Side-chain changes in a minibinder for a PadR-family regulator

The starting design is a 94-residue minibinder that lays its third helix against a PadR-family transcriptional regulator, supported by a loop and its fourth helix. All structures and binding outcomes here are computed, with no experiment behind them.

Target: MNRNPQLPLTETVYYILLALIEPAHGYVIMSRVEAMSDGAVRLAPGTLYGALENLVKQRLIVRVESPDPRRKVYVITQEGYATLAQDAERMSHMVRIFEQTRGGAQHS

Starting design: MTRKEFLKEFKEIIKEAKKLVKKSKYSEETKKRLLKALSLLEKFVAKEPIPSFSKEKMDDLMSFLVQFYSDKFSKDEDALLDILDKAKKKRAKQ

Folding the sequences together gives this model.
Amino acid sequence: MNRNPQLPLTETVYYILLALIEPAHGYVIMSRVEAMSDGAVRLAPGTLYGALENLVKQRLIVRVESPDPRRKVYVITQEGYATLAQDAERMSHMVRIFEQTRGGAQHS
Amino acid sequence: MTRKEFLKEFKEIIKEAKKLVKKSKYSEETKKRLLKALSLLEKFVAKEPIPSFSKEKMDDLMSFLVQFYSDKFSKDEDALLDILDKAKKKRAKQ
């Protein structure tokens, strides 16, 4: 697959998808995102809600059945994981090109 | 539904929830914690940057915010969620 129209992911969406490789609800999601991003990504709860709803509409995450229906639990889908992995590979390529250019040109 | 309409309805739900706590069979210690948690929940939701949504989305957002702050601030999370759910249902009948 040479190009995914869902890419690039925003930094916020990237870390939300990472945080949802394991099922989680709102506060846990926010805590994981903050920890994984080393504090760079911090979300107000209303902003997190909007992002989660958009990701559900895109089928990148899903709400899962919970023993307690009052808790809104989300988890990444197979499509969401594939998209996340493709964005990680896209960024890995960008890092490789930066290193090649810096090593060859000595202008950084 | 606007932010002002959302916050007005949320305030009424909190008011109803406090009534249900006071009438409940919970211990006096638990009632005290639940009343404090409800006041804190109202305070934090009032500070949220809430954009306009349809009525359906605002109900869902309200449930999300309730869950989020209940998980963050309450030892009595299950009791708090139960009381708030009952309060929401009573408001929906009015």

The binder's Phe64 and Phe68 cover a patch that includes target Gly26, Tyr27, Pro45 and Tyr49, while its acidic residues face target Arg63, Arg71 and Lys72. Each variant is built on, and compared with, the best design so far, called the template.

K57S/Q67E changes binder Lys57, close to the target's own Lys57, and Gln67, which touches target His25 and Arg71 and hydrogen-bonds to the target Lys72 backbone. The pair leaves the predicted hold much looser. The binder cannot be placed reliably, so no contacts explain the loss.

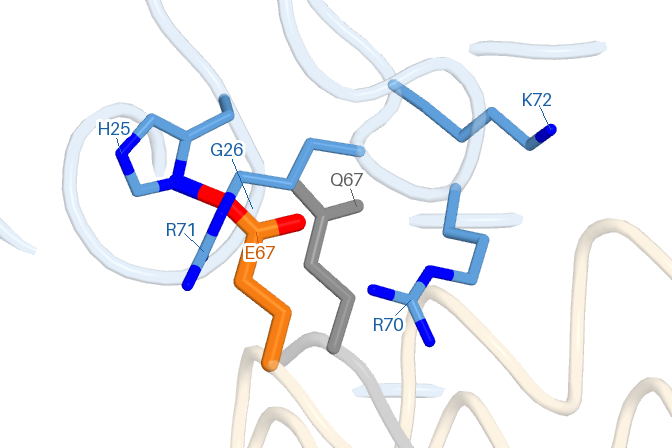
Q67E, with the old side chain gray, the new one orange, and target residues including His25, Arg71 and Lys72 blue. The close-ups each come from a single predicted structure, whose polar contacts are dashed; the discussion ignores those that don't recur across predictions.

S63D/E77Y replaces a serine grazing target Lys72 and a glutamate salt-bridged to target Arg71. The modelled grip neither tightens nor loosens. Binder Asp63 stays peripheral, and Tyr77 rests against target Arg71 with a hydrogen bond, perhaps offsetting the salt bridges lost there and at binder Asp78.

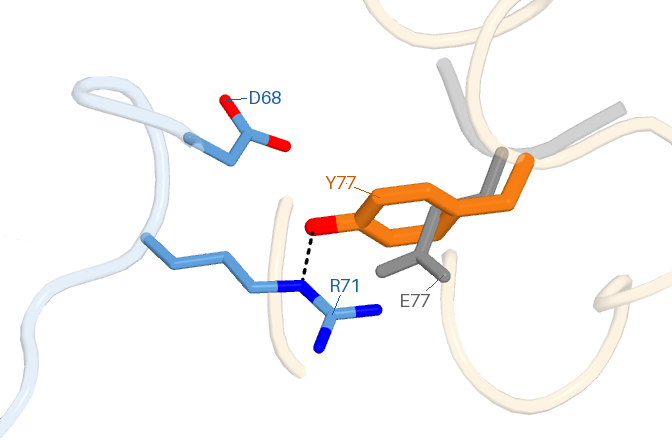
E77Y with target Asp68 and Arg71.

F68W/E77W replaces the same glutamate and the phenylalanine covering target Gly26, Tyr27, Met30 and Pro45. In predicted binding, this variant is inferior to the template. Binder Trp68 also reaches target Leu48, but Trp77 hardly meets the target. Either bulky ring may fit poorly.

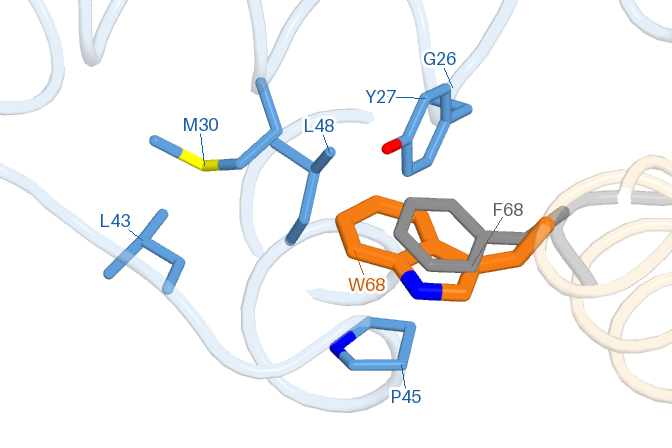
F68W with target Tyr27, Met30, Pro45 and Leu48.

L61Q/D71V alters a leucine lying against target Tyr49 and an aspartate that hydrogen-bonds to target His25 and touches Tyr27 nearby. If you make both mutations, computed binding stays put. Binder Gln61 still meets target Tyr49, and Val71 leans on target His25 and Tyr27, so nonpolar contact may substitute for the hydrogen bond.

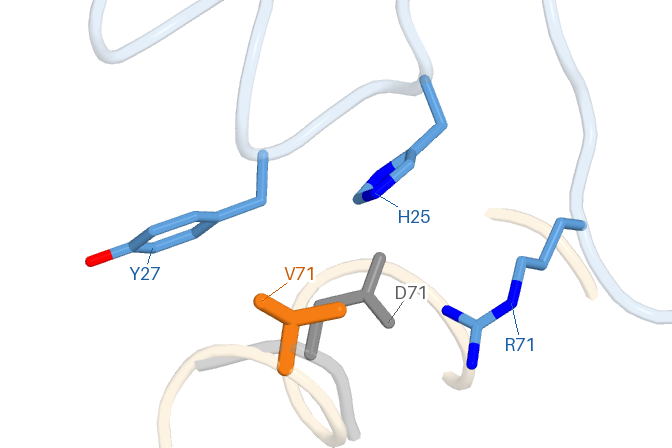
D71V with target His25, Tyr27 and Arg71.

L61I/L65V changes the leucines touching target Tyr49 and Pro45, respectively. The outcome is a predicted loss of binding. Binder Ile61 keeps its contact, but Val65 only grazes the proline, Asp60 loses its hydrogen bond to target Tyr49, and binder Phe68 leaves target Gly26 and Tyr27. Branching near the backbone may shift how the helix sits.

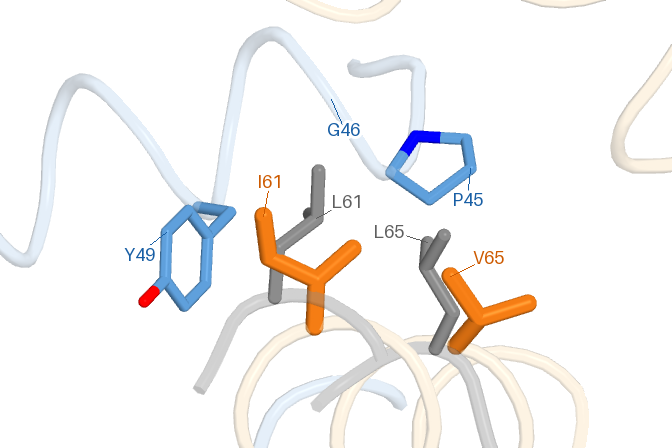
L61I/L65V with target Pro45, Gly46 and Tyr49.

E48Y/K57F replaces the loop glutamate, which touches target Pro45 and hydrogen-bonds to the adjacent Gly46 backbone, and the lysine near target Lys57. This leaves the modelled hold far looser. No dependable complex emerges, so the cause is unresolved.

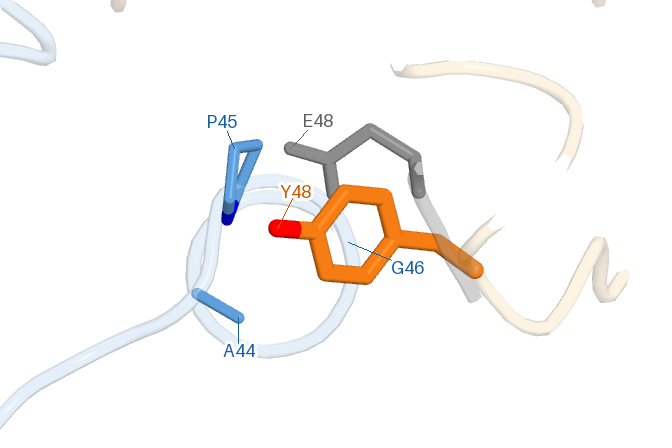
E48Y with target Ala44, Pro45 and Gly46.

D60L removes an aspartate that hydrogen-bonds to target Tyr49 and pairs with target Arg63 and Lys72, although it also lies near target Glu53. The predicted grip loosens, and the binder's placement becomes uncertain. Leucine cannot make these polar interactions, which probably outweigh any repulsion from the glutamate.

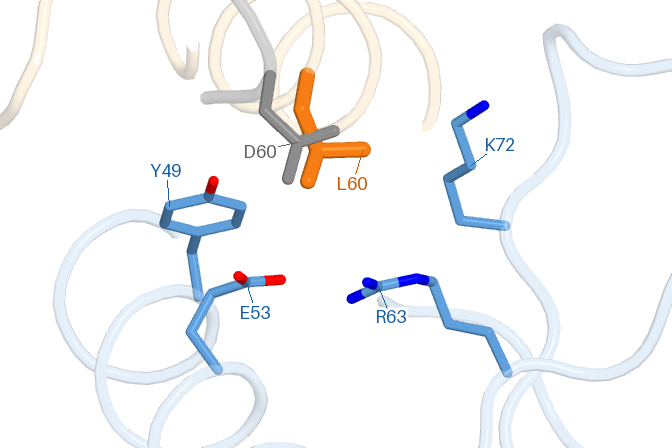
D60L with target Tyr49, Glu53, Arg63 and Lys72.

L61Y puts a ring in place of the leucine against target Tyr49. In computed binding, the variant is superior, and it becomes the template. Binder Tyr61 touches both target Tyr49 and Gly46, although binder Glu77 loses its salt bridge. The ring plausibly covers surface left open by glycine's lack of a side chain.

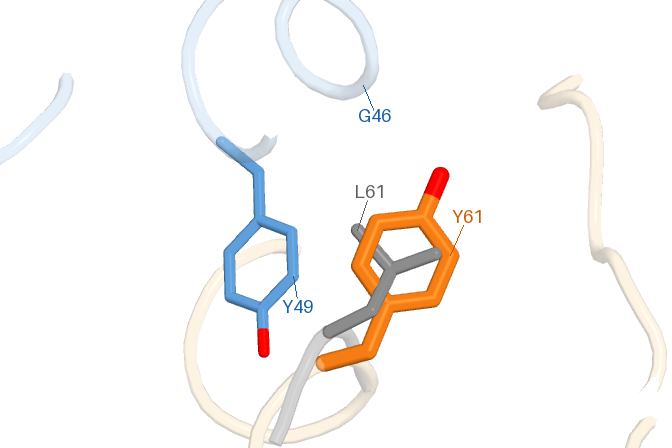
L61Y with target Gly46 and Tyr49.

K57V/E77Y changes a lysine now paired with target Glu53 and a glutamate now just brushing target Arg71. If you make these mutations, predicted binding goes down. Binder Tyr77 hydrogen-bonds to the arginine, while Val57 merely skims target Tyr49. Losing the lysine's salt bridge is a plausible cause.

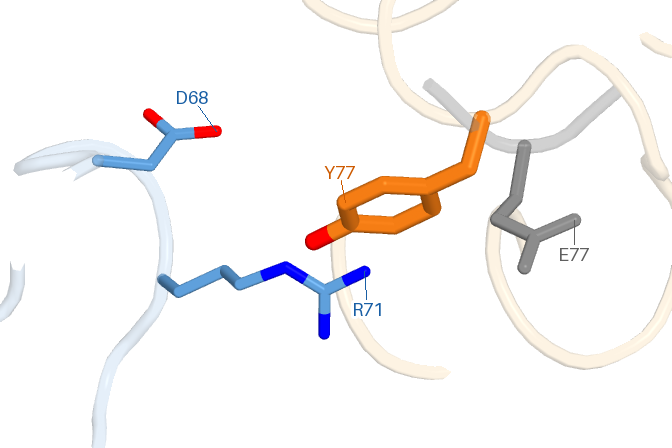
E77Y with target Asp68 and Arg71.

D82Y replaces a fourth-helix aspartate in faint contact with target Arg70. The outcome is a loss of modelled binding. The tyrosine is equally peripheral and binder Glu77 regains its salt bridge, so the contacts do not explain the result.

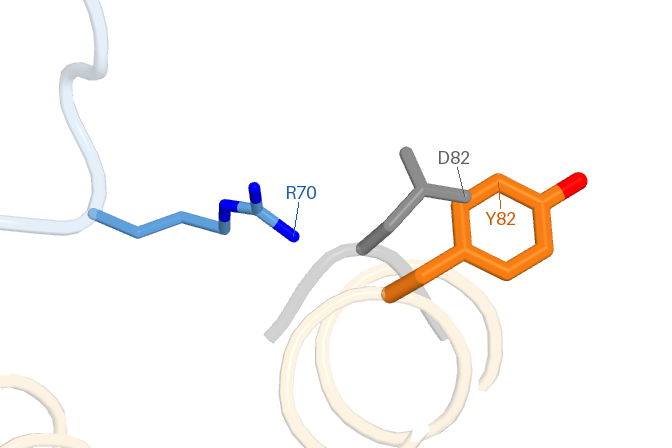
D82Y with target Arg70.

F68V/E77L shrinks the phenylalanine over the target's Tyr27 patch and removes the charge beside target Arg71. The pair leaves the expected hold looser. Binder Leu77 lies against the arginine, but Val68 misses target Tyr27. Binder Glu48 also loses its hydrogen bond and Asp71 its salt bridge to target Arg71, and any of these losses may contribute.

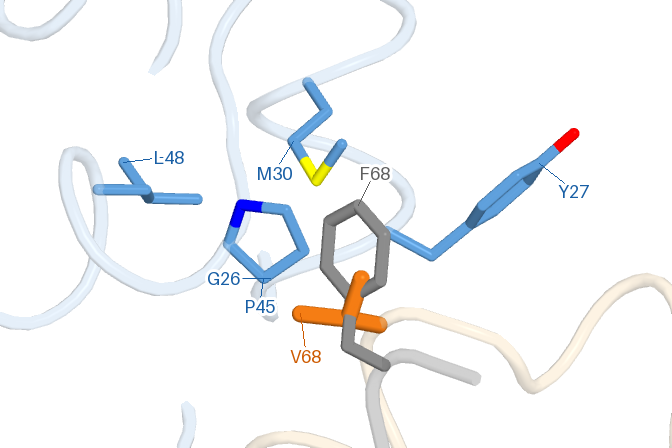
F68V with target Gly26, Tyr27, Met30 and Pro45.

L65F enlarges the residue resting on target Pro45. The computed grip loosens sharply. The ring still meets the proline, but binder Asp71 trades its bonds with target His25 and Arg71 for one with target Tyr27, which binder Lys72 no longer touches. The bulk may be displacing its neighbours.

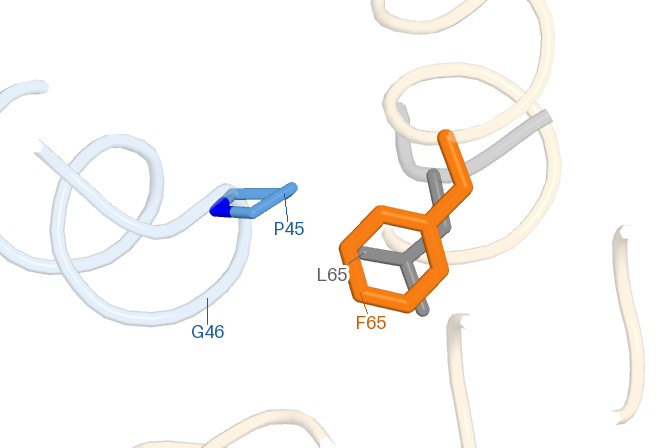
L65F with target Pro45 and Gly46.

K72R/E77R changes the lysine lying on target Tyr27, near target Arg42, and the glutamate brushing target Arg71. In predicted binding, the variant is on par with the template. Binder Arg72 keeps the tyrosine contact, and Arg77 pairs with target Asp68. That gain may be cancelled by repulsion from target Arg71 and by salt bridges lost at binder Asp60 and Asp78.

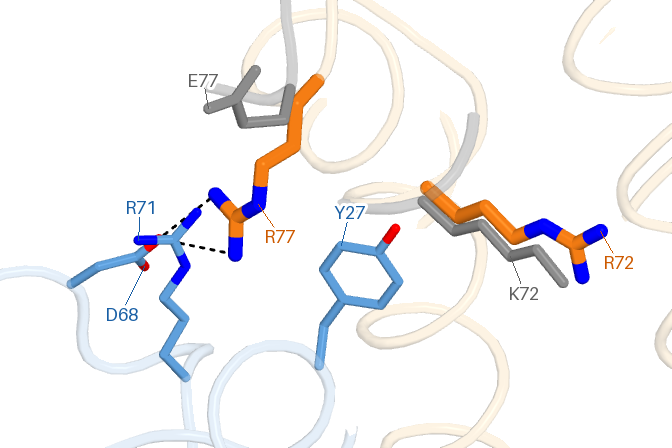
K72R/E77R with target Tyr27, Asp68 and Arg71.

S63V/L81T alters the serine grazing target Lys72 and a leucine lying across target Arg70 and Arg71. If you make this pair, modelled binding drops steeply. Binder Val63 gains contact with target Arg70 and Lys72, but binder Thr81 misses target Arg71. The leucine's cover of the arginine stems may matter, though neither mutation is tested alone.

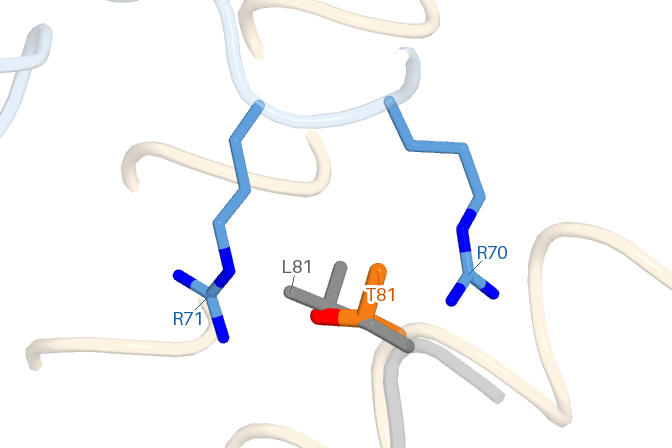
L81T with target Arg70 and Arg71.

Q67E/E77S changes the glutamine, now hydrogen-bonded to the backbone of target Arg70 and Lys72, and the glutamate near target Arg71. The outcome is a predicted gain in binding, and both mutations enter the template. Binder Glu67 hydrogen-bonds to target His25 and the target Lys72 backbone, and binder Ser77 to target Arg71. An acid plausibly suits this basic loop, but Q67E also appears in the much poorer K57S variant, so context seems to matter.

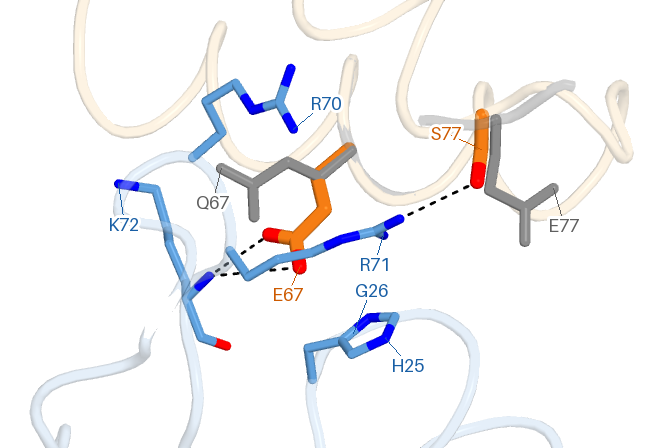
Q67E/E77S with target His25, Arg70, Arg71 and Lys72.

E67W replaces that new glutamate, bonded to target His25 and Lys72. It leaves the computed hold looser. Tryptophan spreads over target His25, Gly26, Arg71 and Lys72 but makes neither hydrogen bond, and binder Asp60 loses its pairing with target Arg63. Surface contact seems a poor substitute for polar bonds here.

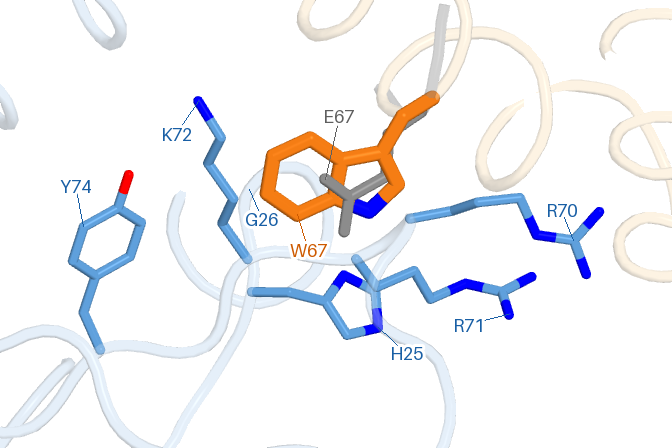
E67W with target His25, Gly26, Arg71 and Lys72.

F53S/K72M changes a loop phenylalanine with no lasting target contact and the lysine on target Tyr27. The predicted grip tightens, making this the template. Binder Met72 keeps the tyrosine contact, while Ser63 hydrogen-bonds to target Lys72 and binder Glu67 leaves target His25 for a salt bridge with that lysine. Removing a positive charge near target Arg42 may help, but F53S could also contribute.

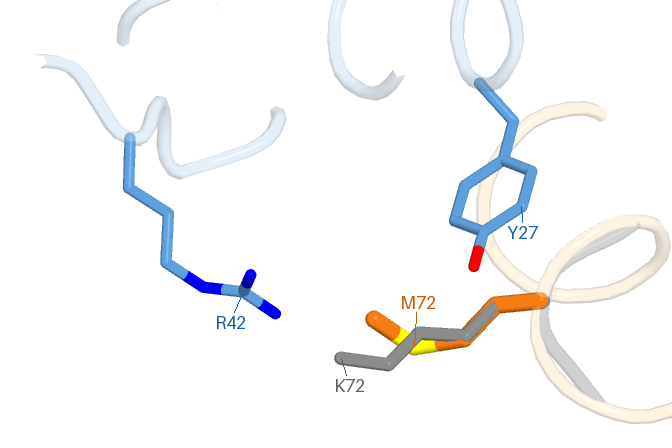
K72M with target Tyr27 and Arg42.

E67L removes the glutamate engaging both the charge and backbone of target Lys72. In expected binding, the variant is inferior to the template. Leucine touches only target Arg71, and binder Ser63 and Asp60 lose polar contacts too, suggesting that the glutamate supports a wider network.

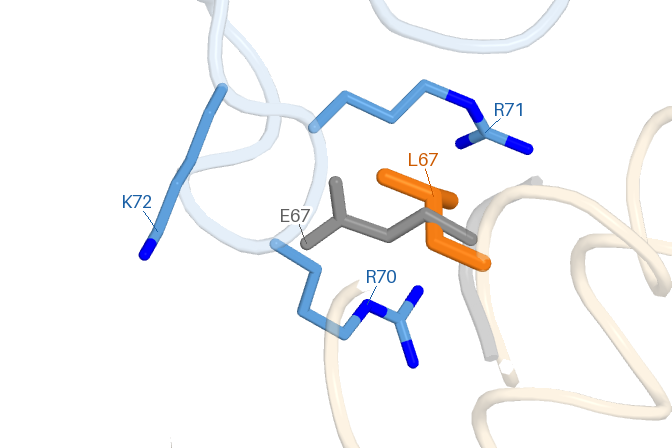
E67L with target Arg70, Arg71 and Lys72.

F68T replaces the ring touching target Gly26, Tyr27, Met30, Pro45 and Leu48. The outcome is a gain in modelled binding, and the mutation is kept. Threonine touches only target Gly26 and Pro45, but binder Met72 now reaches target Met30. The methionine may take over space the ring vacates, help that the earlier valine variant lacks.

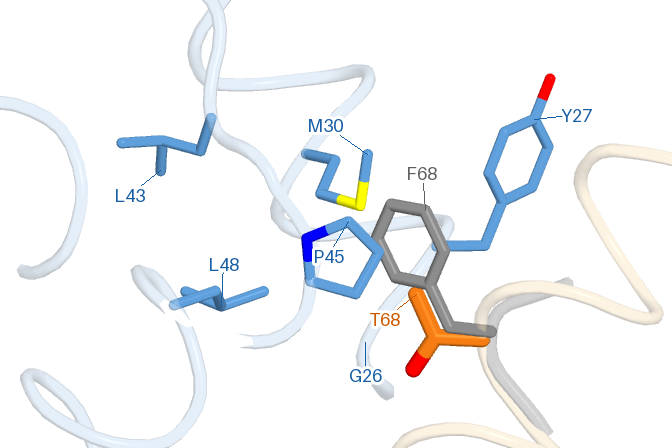
F68T with target Gly26, Tyr27, Met30 and Pro45.

The best design overall carries F53S/L61Y/Q67E/F68T/K72M/E77S. Its interface is modelled with confidence, and it is predicted to bind far better than the start.

Final design: MTRKEFLKEFKEIIKEAKKLVKKSKYSEETKKRLLKALSLLEKFVAKEPIPSSSKEKMDDYMSFLVETYSDMFSKDSDALLDILDKAKKKRAKQ

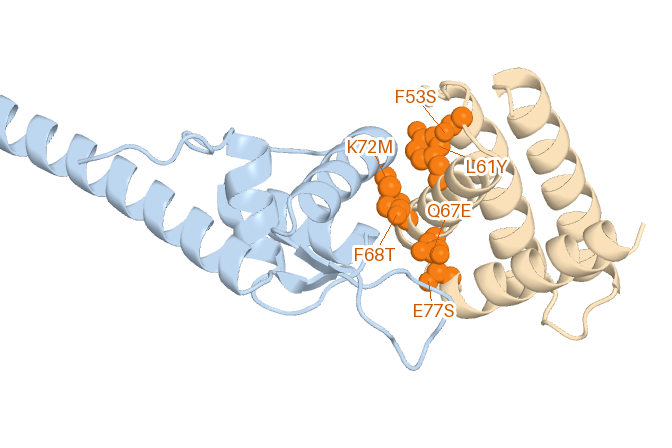
The final complex, with the target pale blue, the binder pale orange and the mutated side chains as orange spheres.

The predictions favor a third helix with a largely nonpolar centre. Binder Phe64, never varied, sits among target Gly26, Leu48, Tyr49 and Leu52, supported by a tyrosine at binder position 61 and a leucine at 65. A small threonine suits position 68 when methionine occupies 72. Around this centre, they favor acids at binder positions 60 and 67 facing target Arg63 and Lys72, and a fourth helix that meets target Arg70 and Arg71 with Leu81 and polar neighbours.

The predictions argue against hydrophobic replacements at binder positions 60 and 67, phenylalanine at 65 and tyrosine at 82. They also favor keeping binder Glu48, Lys57 and Leu81, although that evidence comes only from paired mutations.